Designing a minibinder against a bacterial nucleotidyltransferase family protein

The target is a bacterial protein of the nucleotidyltransferase family, or possibly one domain of it. Its binding site spans helices, strands and loops, and combines an aromatic patch with acidic and basic regions. The binder is a helical miniprotein of 66 residues.

Target sequence: MTQRLRHLACSSAWFSAALAAVRDLGLSSWCIGAGAVRNLVWDALHGYETPSQLADVDVAYFDASDLAPETEADLQRRLHGAMPGIAWEVTNQASVHRWFEAYFGHAVEPLASLRDGVGSWPEYATAVGLCLHRDDTIEVIAPHGLDDLFDCVVRRNPARVSMATYRLRVAQKNYPARWPRVTVVHG

Starting binder sequence: DDDDDDDDDAWMKRIREKLKRRLERRRAMQGNEEYEPLLRLLDNDDPTYSALRAFFAILMAIFLYN

The two are predicted to dock like this:
């Protein structure tokens, strides 16, 4: 499955260009993940030739030495300048605890790595990221493996999202309407 | 203390902007007016919206990481 995912990324003109644009930021620990990877695989499994619409392209990075929200915003602005047709959403996984504390009013443990960040995402099938290295090799970051992604199964990650929130997420996304082979696990 | 308060304000502004962009894109893609009340809530600078932190946290959990 890992090699199949690398092949799909290399075969997508827009996804390959997006990986190269993020690599040019010079971040030491980053990936494109979540919905961009999900669409890449599920479009291929359904034989769709035109890429499905994607509301956000999630870029995750990890830099504990610079937690400023302005740094995150500046990186996103640079990507928008490089590829203005992409709906970039840049998030420092090392900063997630800061905005979480600001909204919930209590301390939470910081994430320790990019991999821990990806592993904390709400659904296992989309807790996957791709990083393009300087030598053009693609690294797959899949803390929960690739089985749910390639089996078209949507399953809650209970470490980060309540059942109530998960049900709202899957209702809003309506995966089976776009990808009929997708099964949503509700329980 | 002043540095901590400034950091919190900056992060709250950043997250509100992230939510607004994600909702605006979904409205545009789906042609659906159900996002309009949520967008109006995010644009409100009224101090009483700080009392709705749990509601904004639920929105983040629903719309963050496509």
């Amino acid at each position: 499955m890992t090699q199949r995912l690398r092949h799909l990324a290399c075969s997508s003109a827009w996804f390959s260009a997006a990986l190269a644009a993020v690599r040019d930021l010079g971040l030491s620990s980053w990936c494109i993940g979540a919905g961009a990877v999900r669409n890449l695989v599920w479009d291929a499994l359904h034989g769709y030739e035109t890429p499905s619409q994607l509301a956000d392209v999630d870029v995750a990075y990890f830099d504990a030495s610079d937690l400023a929200p302005e740094t995150e915003a500046d990186l996103q602005r640079r990507l928008h300048g490089a590829m203005p047709g992409i709906a970039w959403e840049v998030t420092n996984q090392a900063s997630v605890h800061r905005w979480f504390e600001a909204y919930f009013g209590h301390a939470v443990e910081p994430l320790a790595s990019l991999r821990d960040g990806v592993g904390s995402w709400p659904e296992y099938a989309t807790a996957v990221g791709l990083c393009l290295h300087r030598d053009d090799t693609i690294e797959v970051i899949a803390p929960h493996g690739l089985d749910d992604l390639f089996d078209c199964v949507v399953r809650r990650n209970p470490a980060r999202v309540s059942m109530a929130t998960y049900r709202l997420r899957v209702a809003q996304k309506n995966y089976p309407a776009r990808w009929p082979r997708v099964t949503v696990v509700h329980g | 203390d002043d540095d901590d308060d400034d950091d919190d304000d900056a992060w709250m502004k950043r997250i509100r902007e992230k939510l607004k962009r994600r909702l605006e894109r979904r409205r545009a893609m789906q042609g659906n007016e159900e996002y309009e009340p949520l967008l109006r809530l995010l644009d409100n600078d009224d101090p009483t919206y700080s009392a709705l932190r749990a509601f904004f946290a639920i929105l983040m959990a629903i719309f963050l990481y496509n």

Nothing here is measured: the structures are predictions, and each outcome comes from comparing computed interfaces.

At the start, the binder's first helix runs from the target's Pro69, Trp99 and Tyr103 toward its acidic Asp56, Asp58 and Glu89. The binder's third helix lies against target Tyr103 and Phe104, and its C-terminal tail reaches target Trp121, Pro122 and Arg169. Each candidate makes several changes to the binder and is compared with the running best, initially the starting design.

Candidate 1, E34V/L64M, scores above the starting design. In the tail, Met64 packs on target Trp99 and hydrogen-bonds through its backbone to target Arg169, just as leucine did. Position 34, in the second helix, has no steady target contact before or after. Flexible methionine may fit the tryptophan more comfortably, but the contacts do not explain the gain. Both changes are carried forward in the new running best.

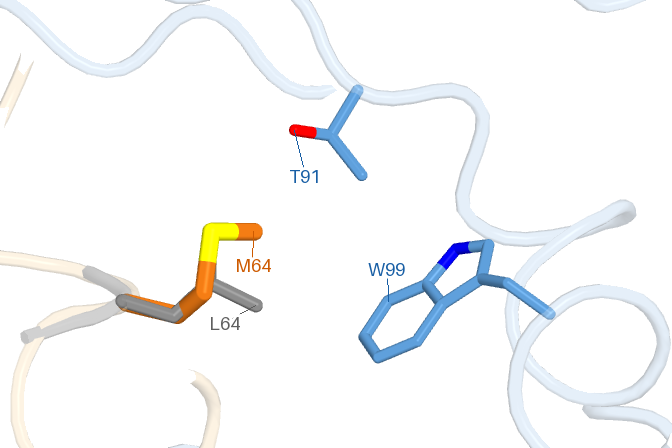
L64M near target Thr91 and Trp99, with the old side chain gray, the new one orange and target residues blue. Throughout, dashed lines are the polar contacts of just the one model drawn; the text follows the consensus of the predictions, so the two can differ.

Candidate 2 makes R21H/R22K/R25K/N66E, and predicted binding is reduced. His21 trades a salt bridge to target Glu89 for a hydrogen bond. Lys22 bridges to target Asp56 and Glu89 but loses Asp58, while Lys25 forms no salt bridge. Terminal Glu66 pairs with target Lys173 but sits near the like charge of Asp56. Poorer charge pairing is a plausible cause, and the changes are dropped.

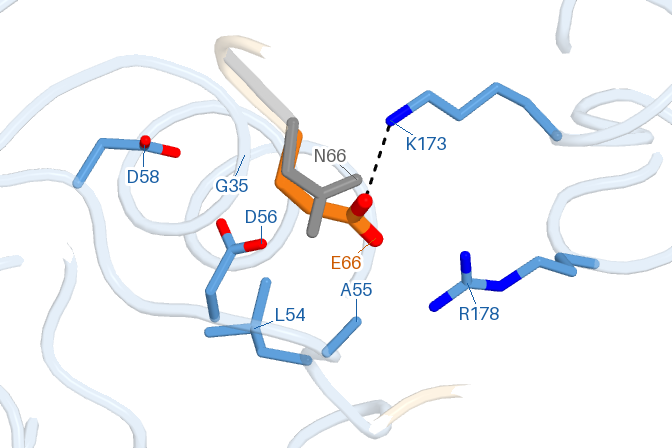
N66E with target Asp56, Asp58 and Lys173.

Candidate 3, R22N/A57G/A61I/Y65R, is predicted to be deleterious. Asn22 only hydrogen-bonds and packs with target Asp56, where arginine formed salt bridges. Gly57 gives up firm contact with target Phe104, though Ile61 reaches that ring and Thr165. Arg65 keeps target Pro122 but loses tyrosine's contacts with Gln93, Trp121 and Arg169. The added packing apparently cannot offset these losses.

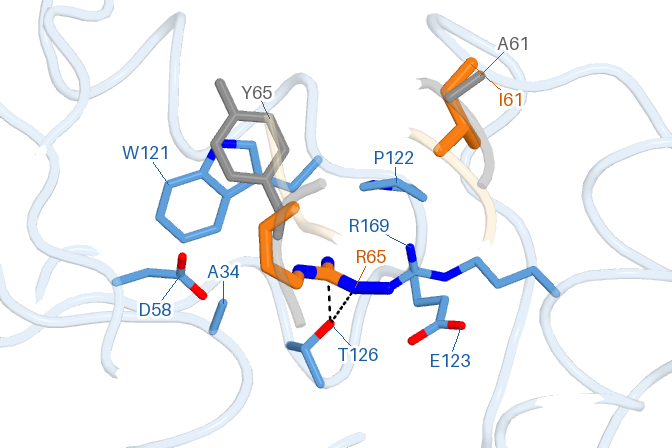
Y65R and A61I with target Asp58, Trp121, Pro122 and Arg169.

Candidate 4, I15L/Q30H/R53L/I62S, scores below the running best. Leu15 retains target Trp99 but not Tyr103, and Leu53 loses arginine's packing and hydrogen bonds at target Ala102 and Tyr103. Ser62 no longer packs on target Leu168, and His30 gives up only a marginal contact. Thinner coverage of nonpolar surface probably contributes.

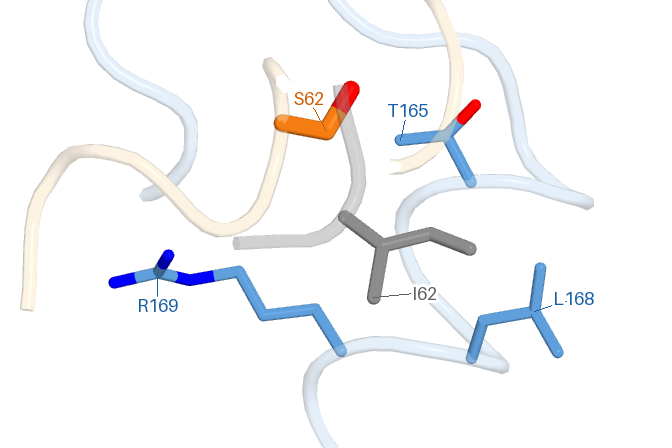
I62S with target Thr165, Leu168 and Arg169.

With candidate 5, W11F/R14M/R21N/M64S, predicted binding is sharply reduced. The model cannot place this binder reliably, so only the old contacts can guide us. Binder Trp11 and Met64 both packed on target Trp99, while binder Arg14 and Arg21 paired with target Glu72 and Glu89. Neutral replacements cannot make those salt bridges, but no single change can be blamed.

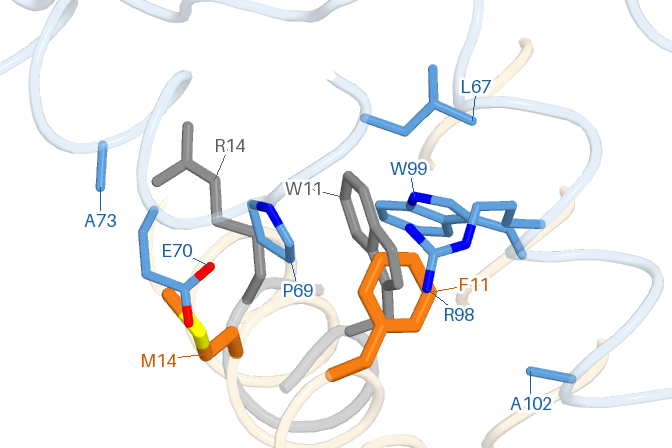
W11F and R14M with target Pro69, Ala73, Arg98 and Trp99.

Candidate 6, D7Y/R26I, scores below the running best. Tyr7 packs on target Arg98 in place of aspartate's salt bridge. Ile26 only grazes target Ala55 and Gln172, whereas arginine packed on Ala55 and paired with Asp56. Charge pairing toward the ends of the first helix seems more useful than these nonpolar substitutes.

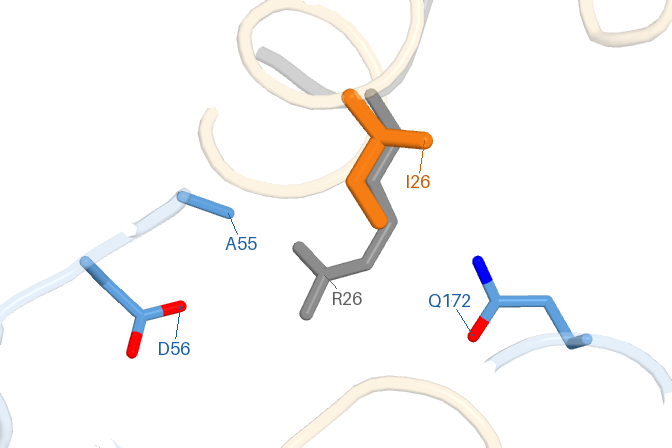
R26I with target Ala55, Asp56 and Gln172.

Candidate 7, W11F/M12S, is predicted to be roughly neutral. Phe11 keeps target Pro69 and Arg98 and adds Leu67, while losing Glu72, Ser95 and Trp99. Ser12 scarcely reaches target Tyr103, on which methionine packed. A smaller aromatic ring can evidently serve at position 11, so W11F alone is unlikely to explain candidate 5. The running best stays as it is.

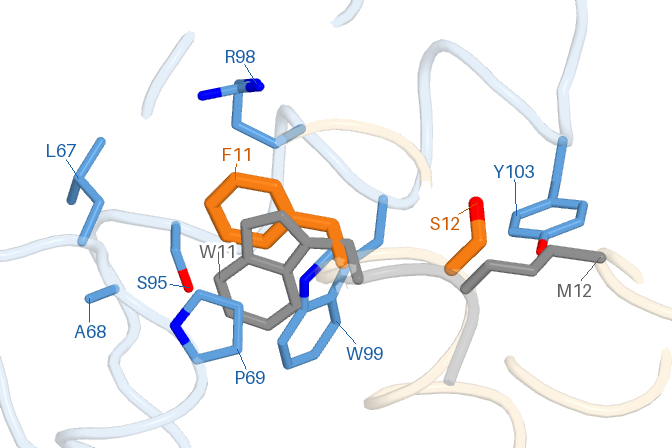
W11F and M12S with target Leu67, Pro69, Arg98, Trp99 and Tyr103.

For candidate 8, A61M/F63N, predicted binding is reduced. Both changes sit at the end of the third helix. Met61 adds packing on target Phe100 and Arg160, and Asn63 replaces ring packing on target Gln172 with a hydrogen bond. The binder's Asn66 also loses its backbone bond to target Lys173. An exposed hydrogen bond competes with water and may be a poor exchange for the ring.

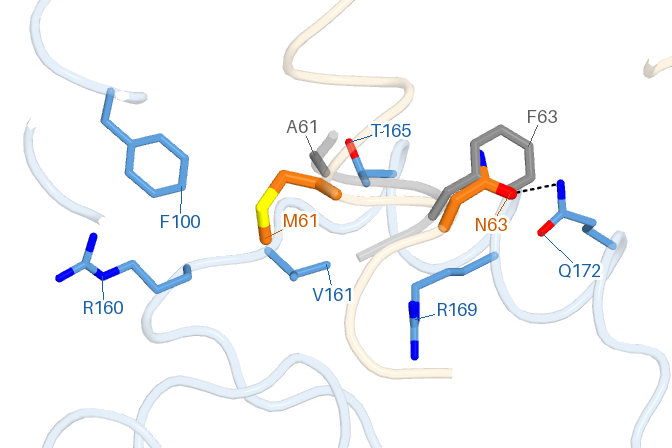
A61M and F63N with target Phe100, Arg160, Arg169 and Gln172.

Candidate 9, D7N/K18E/R25K/Y65E, scores far below the running best, and no dependable complex emerges. Asn7 lacks the charge that paired with target Arg98, and Glu18 reverses the charge that paired with target Glu72. Glu65 removes the ring that lay on target Trp121 and Pro122. Since R25K was present in candidate 2, which kept a defined interface, the other changes or their combination are likelier causes.

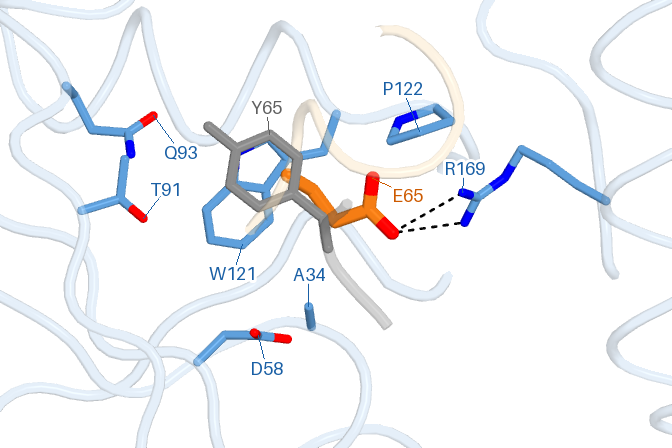
Y65E with target Asp58, Gln93, Trp121 and Pro122.

Candidate 10, Y65W/N66R, is predicted to be deleterious. Trp65 keeps target Pro122 and reaches Phe100, Phe104, Arg160 and Val161, but leaves Gln93 and Trp121. Arg66 gains a salt bridge to target Asp58 yet loses asparagine's backbone bonds to Arg38, Asp58 and Lys173. The larger residues seem to rearrange the tail, so new contacts need not mean a better fit.

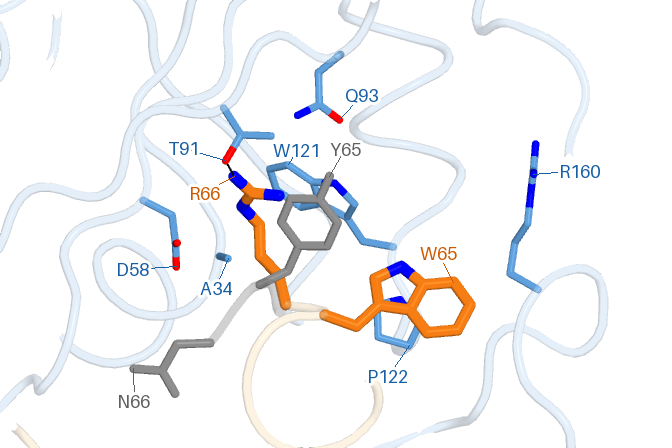
N66R and Y65W with target Asp58, Thr91, Trp121, Pro122 and Arg160.

Candidate 11 introduces R22F/Y35W/M64F/N66Q, and predicted binding is greatly reduced. Phe22 cannot form salt bridges and only brushes target Asp56. Phe64 loses steady contact with the target, and Gln66 exchanges asparagine's network for a backbone bond to target Arg169. In the second helix, Trp35 packs more firmly on target Gln172, apparently small compensation for losses at both the acidic patch and the tail.

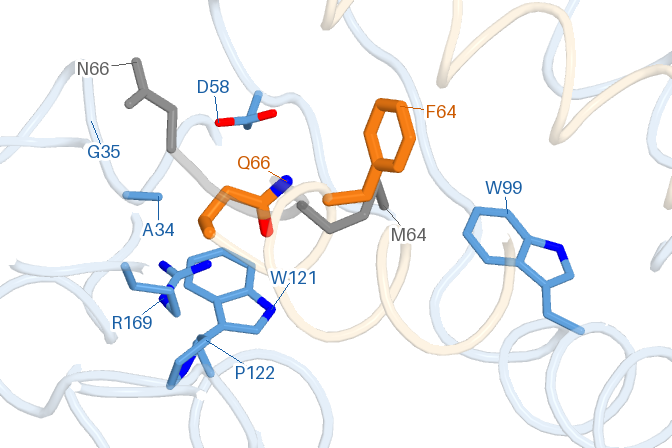
N66Q and M64F with target Asp58, Trp99, Trp121 and Arg169.

Candidate 12, R22Q/R25F/R53K/F56A, scores far below the running best. Its placement is too uncertain to yield contacts. It removes binder arginines that paired with target Asp56, Asp58 and Glu89, and alters both Arg53 and Phe56, which lay against target Tyr103. Weakening separate regions together could account for the size of the drop.

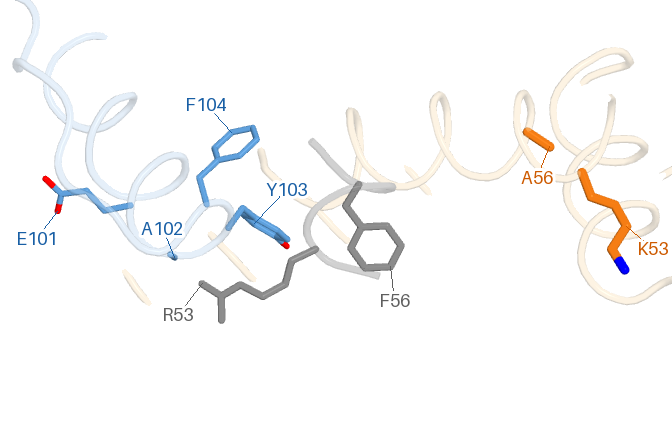
R53K and F56A, laid onto the earlier design's pose, with target Ala102, Tyr103 and Phe104.

Candidate 13, R14V/R22H/R25G/Y65I, is predicted to be strongly deleterious, again without a trustworthy structure. The replaced arginines formed salt bridges from target Glu72 across to Asp56. Glycine may also loosen the first helix, and Ile65 lacks the hydroxyl and ring with which tyrosine can engage target Gln93 and Trp121. These possible costs cannot be separated.

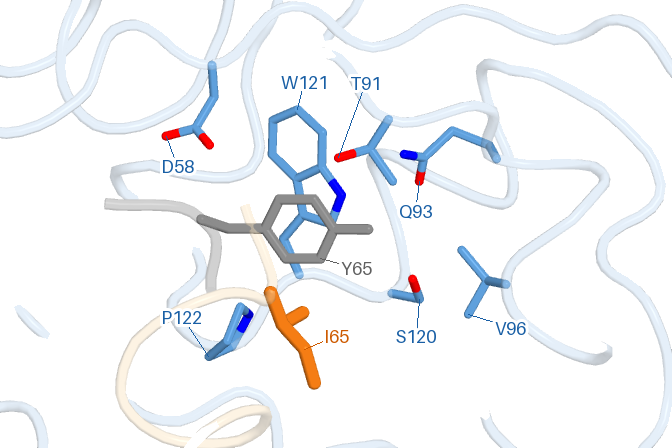
Y65I, laid onto the earlier design's pose, with target Gln93, Trp121 and Pro122.

With candidate 14, A10M/F63Q, predicted binding is reduced. Met10 packs on target Pro69, which alanine hardly reached. Gln63 hydrogen-bonds to target Gln172 instead of packing on it. The echo of candidate 8 suggests that position 63 prefers a ring to an amide, although both candidates contain a second change and this one also loses some packing along the first helix.

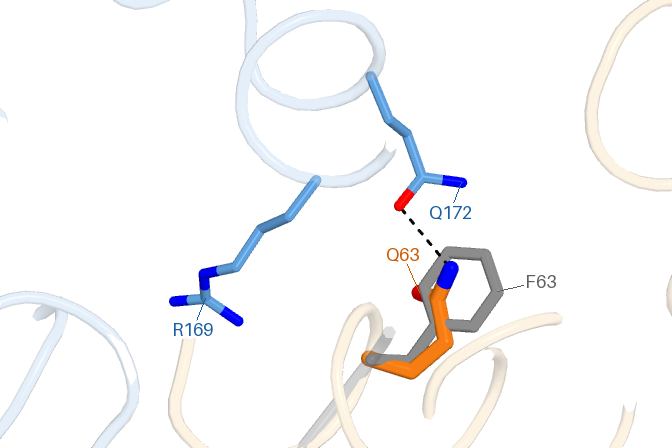
F63Q with target Arg169 and Gln172.

Candidate 15, K18I/R21M/A57R/I62M, scores far below the running best, and its binding arrangement is unresolved. Nonpolar side chains replace the binder's Lys18 and Arg21, which paired with target Glu72 and Glu89. Arg57 puts a large charged group where alanine met target Phe104, and Met62 reshapes the side chain that met target Leu168. Lost charge pairing and crowding are both possible.

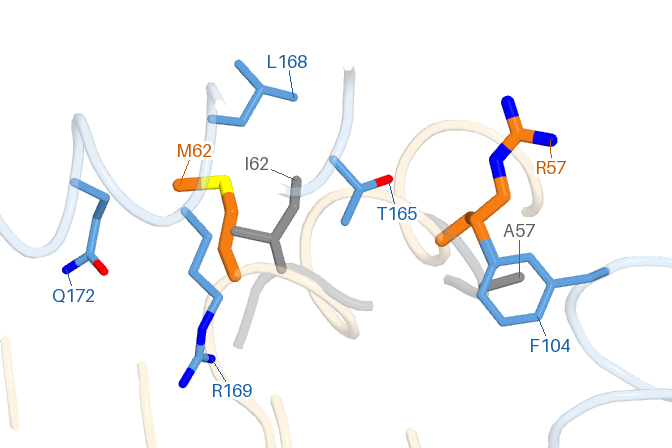
I62M and A57R with target Phe104, Thr165, Leu168 and Arg169.

For candidate 16, W11M/I15H/K18S/F55Y, predicted binding is sharply reduced. No reliable complex is available to inspect. Met11 removes the aromatic ring beside target Pro69, and His15 brings polarity to the place where isoleucine packed on target Trp99 and Tyr103. Ser18 cannot make lysine's salt bridge, while the binder's Phe55 had no steady contact to lose. Disrupted hydrophobic packing is one plausible reading.

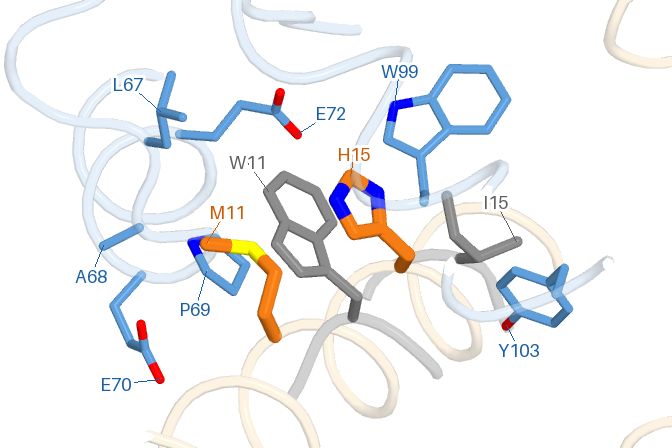
W11M and I15H, laid onto the earlier design's pose, with target Pro69, Glu72, Trp99 and Tyr103.

Candidate 17, R53Y/F56W/M64K/N66D, is predicted to be strongly deleterious. Tyr53 loses arginine's hydrogen bonds and only skims target Ala102 and Tyr103. Trp56 still packs on target Tyr103, and Lys64 on target Trp99. Asp66 pairs with target Lys173 but lies near Asp56 and loses the backbone bond to Asp58. Repulsion there, and a charge against the tryptophan, may contribute, though the contacts only partly explain so large a drop.

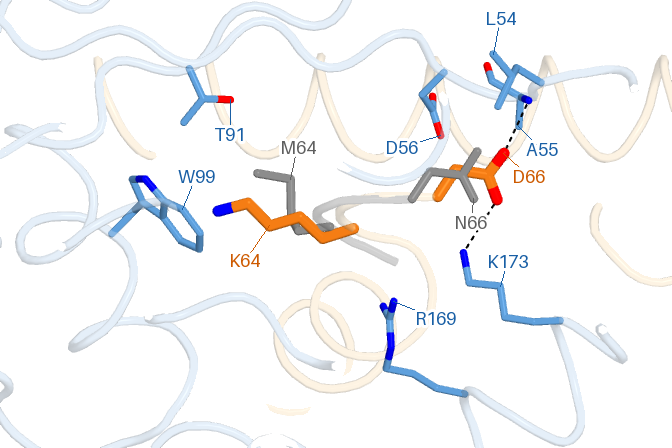
N66D and M64K with target Asp56, Trp99, Arg169 and Lys173.

Candidate 18 makes M12L/K18S/M29I/A57G, and predicted binding is improved. Leu12 keeps target Tyr103 and adds Ala102. Ser18 gives up lysine's bonds to target Glu72, Val90 and Thr91 for a hydrogen bond to Glu89. Ile29 packs on target Gln53 and Ala55 as methionine did. Gly57 makes only light contact, but neighboring binder Ile58 now packs on target Phe104, and binder Ile62 on target Arg169. Closer seating of the third helix may help, though no change is isolated. K18S and A57G also appeared in lower-scoring candidates, so their effects must be read in context. All four changes are carried forward.

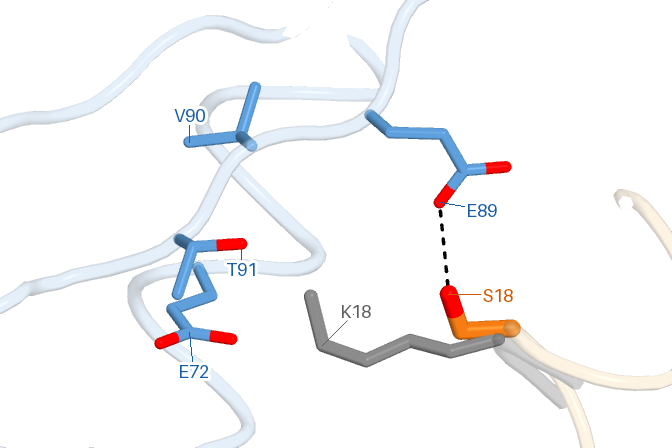
K18S with target Glu72, Glu89, Val90 and Thr91.

Candidate 18 is the best design overall. It carries M12L/K18S/M29I/E34V/A57G/L64M, scores above the starting design and has a confidently predicted interface.

Final binder sequence: DDDDDDDDDAWLKRIRESLKRRLERRRAIQGNEVYEPLLRLLDNDDPTYSALRAFFGILMAIFMYN

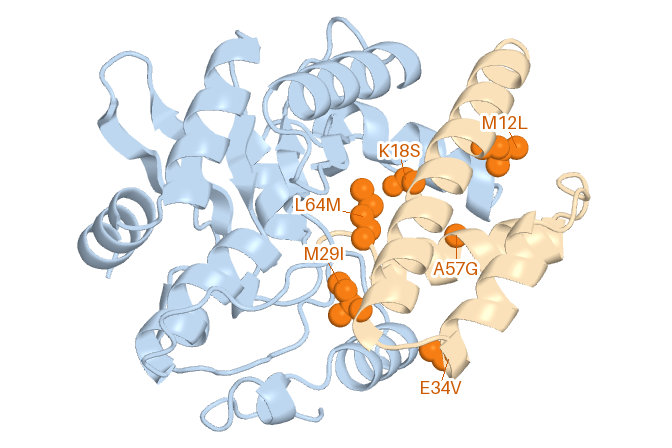
The whole final complex, with the target pale blue, the binder pale orange and side chains that differ from the start as orange spheres.

The predictions favor a binder that covers the target's aromatic patch while matching the charges around it, though these preferences are inferred from combined changes. Around target Pro69, Trp99, Tyr103 and Phe104, they favor an aromatic residue at binder position 11 and nonpolar packing from positions 12, 15, 56, 58, 60 and 64, with Arg53 alongside and a small residue at 57. Binder arginines at 14, 21, 22, 25 and 26 suit target Glu72, Glu89, Asp56 and Asp58, and binder Asp7 suits target Arg98. Position 18 can do without a positive charge.

At the C-terminal end, the predictions favor binder Ile62 against target Leu168, Phe63 against target Gln172, Tyr65 against target Gln93, Trp121 and Pro122, and a compact, neutral Asn66. The backbone here should stay placed to bond with target Arg169, Arg38, Asp58 and Lys173. The things to avoid are stripping arginines from the first helix, putting acids beside the target's acidic patch, trading ring packing for polar contacts, and enlarging tail residues merely to reach more surface.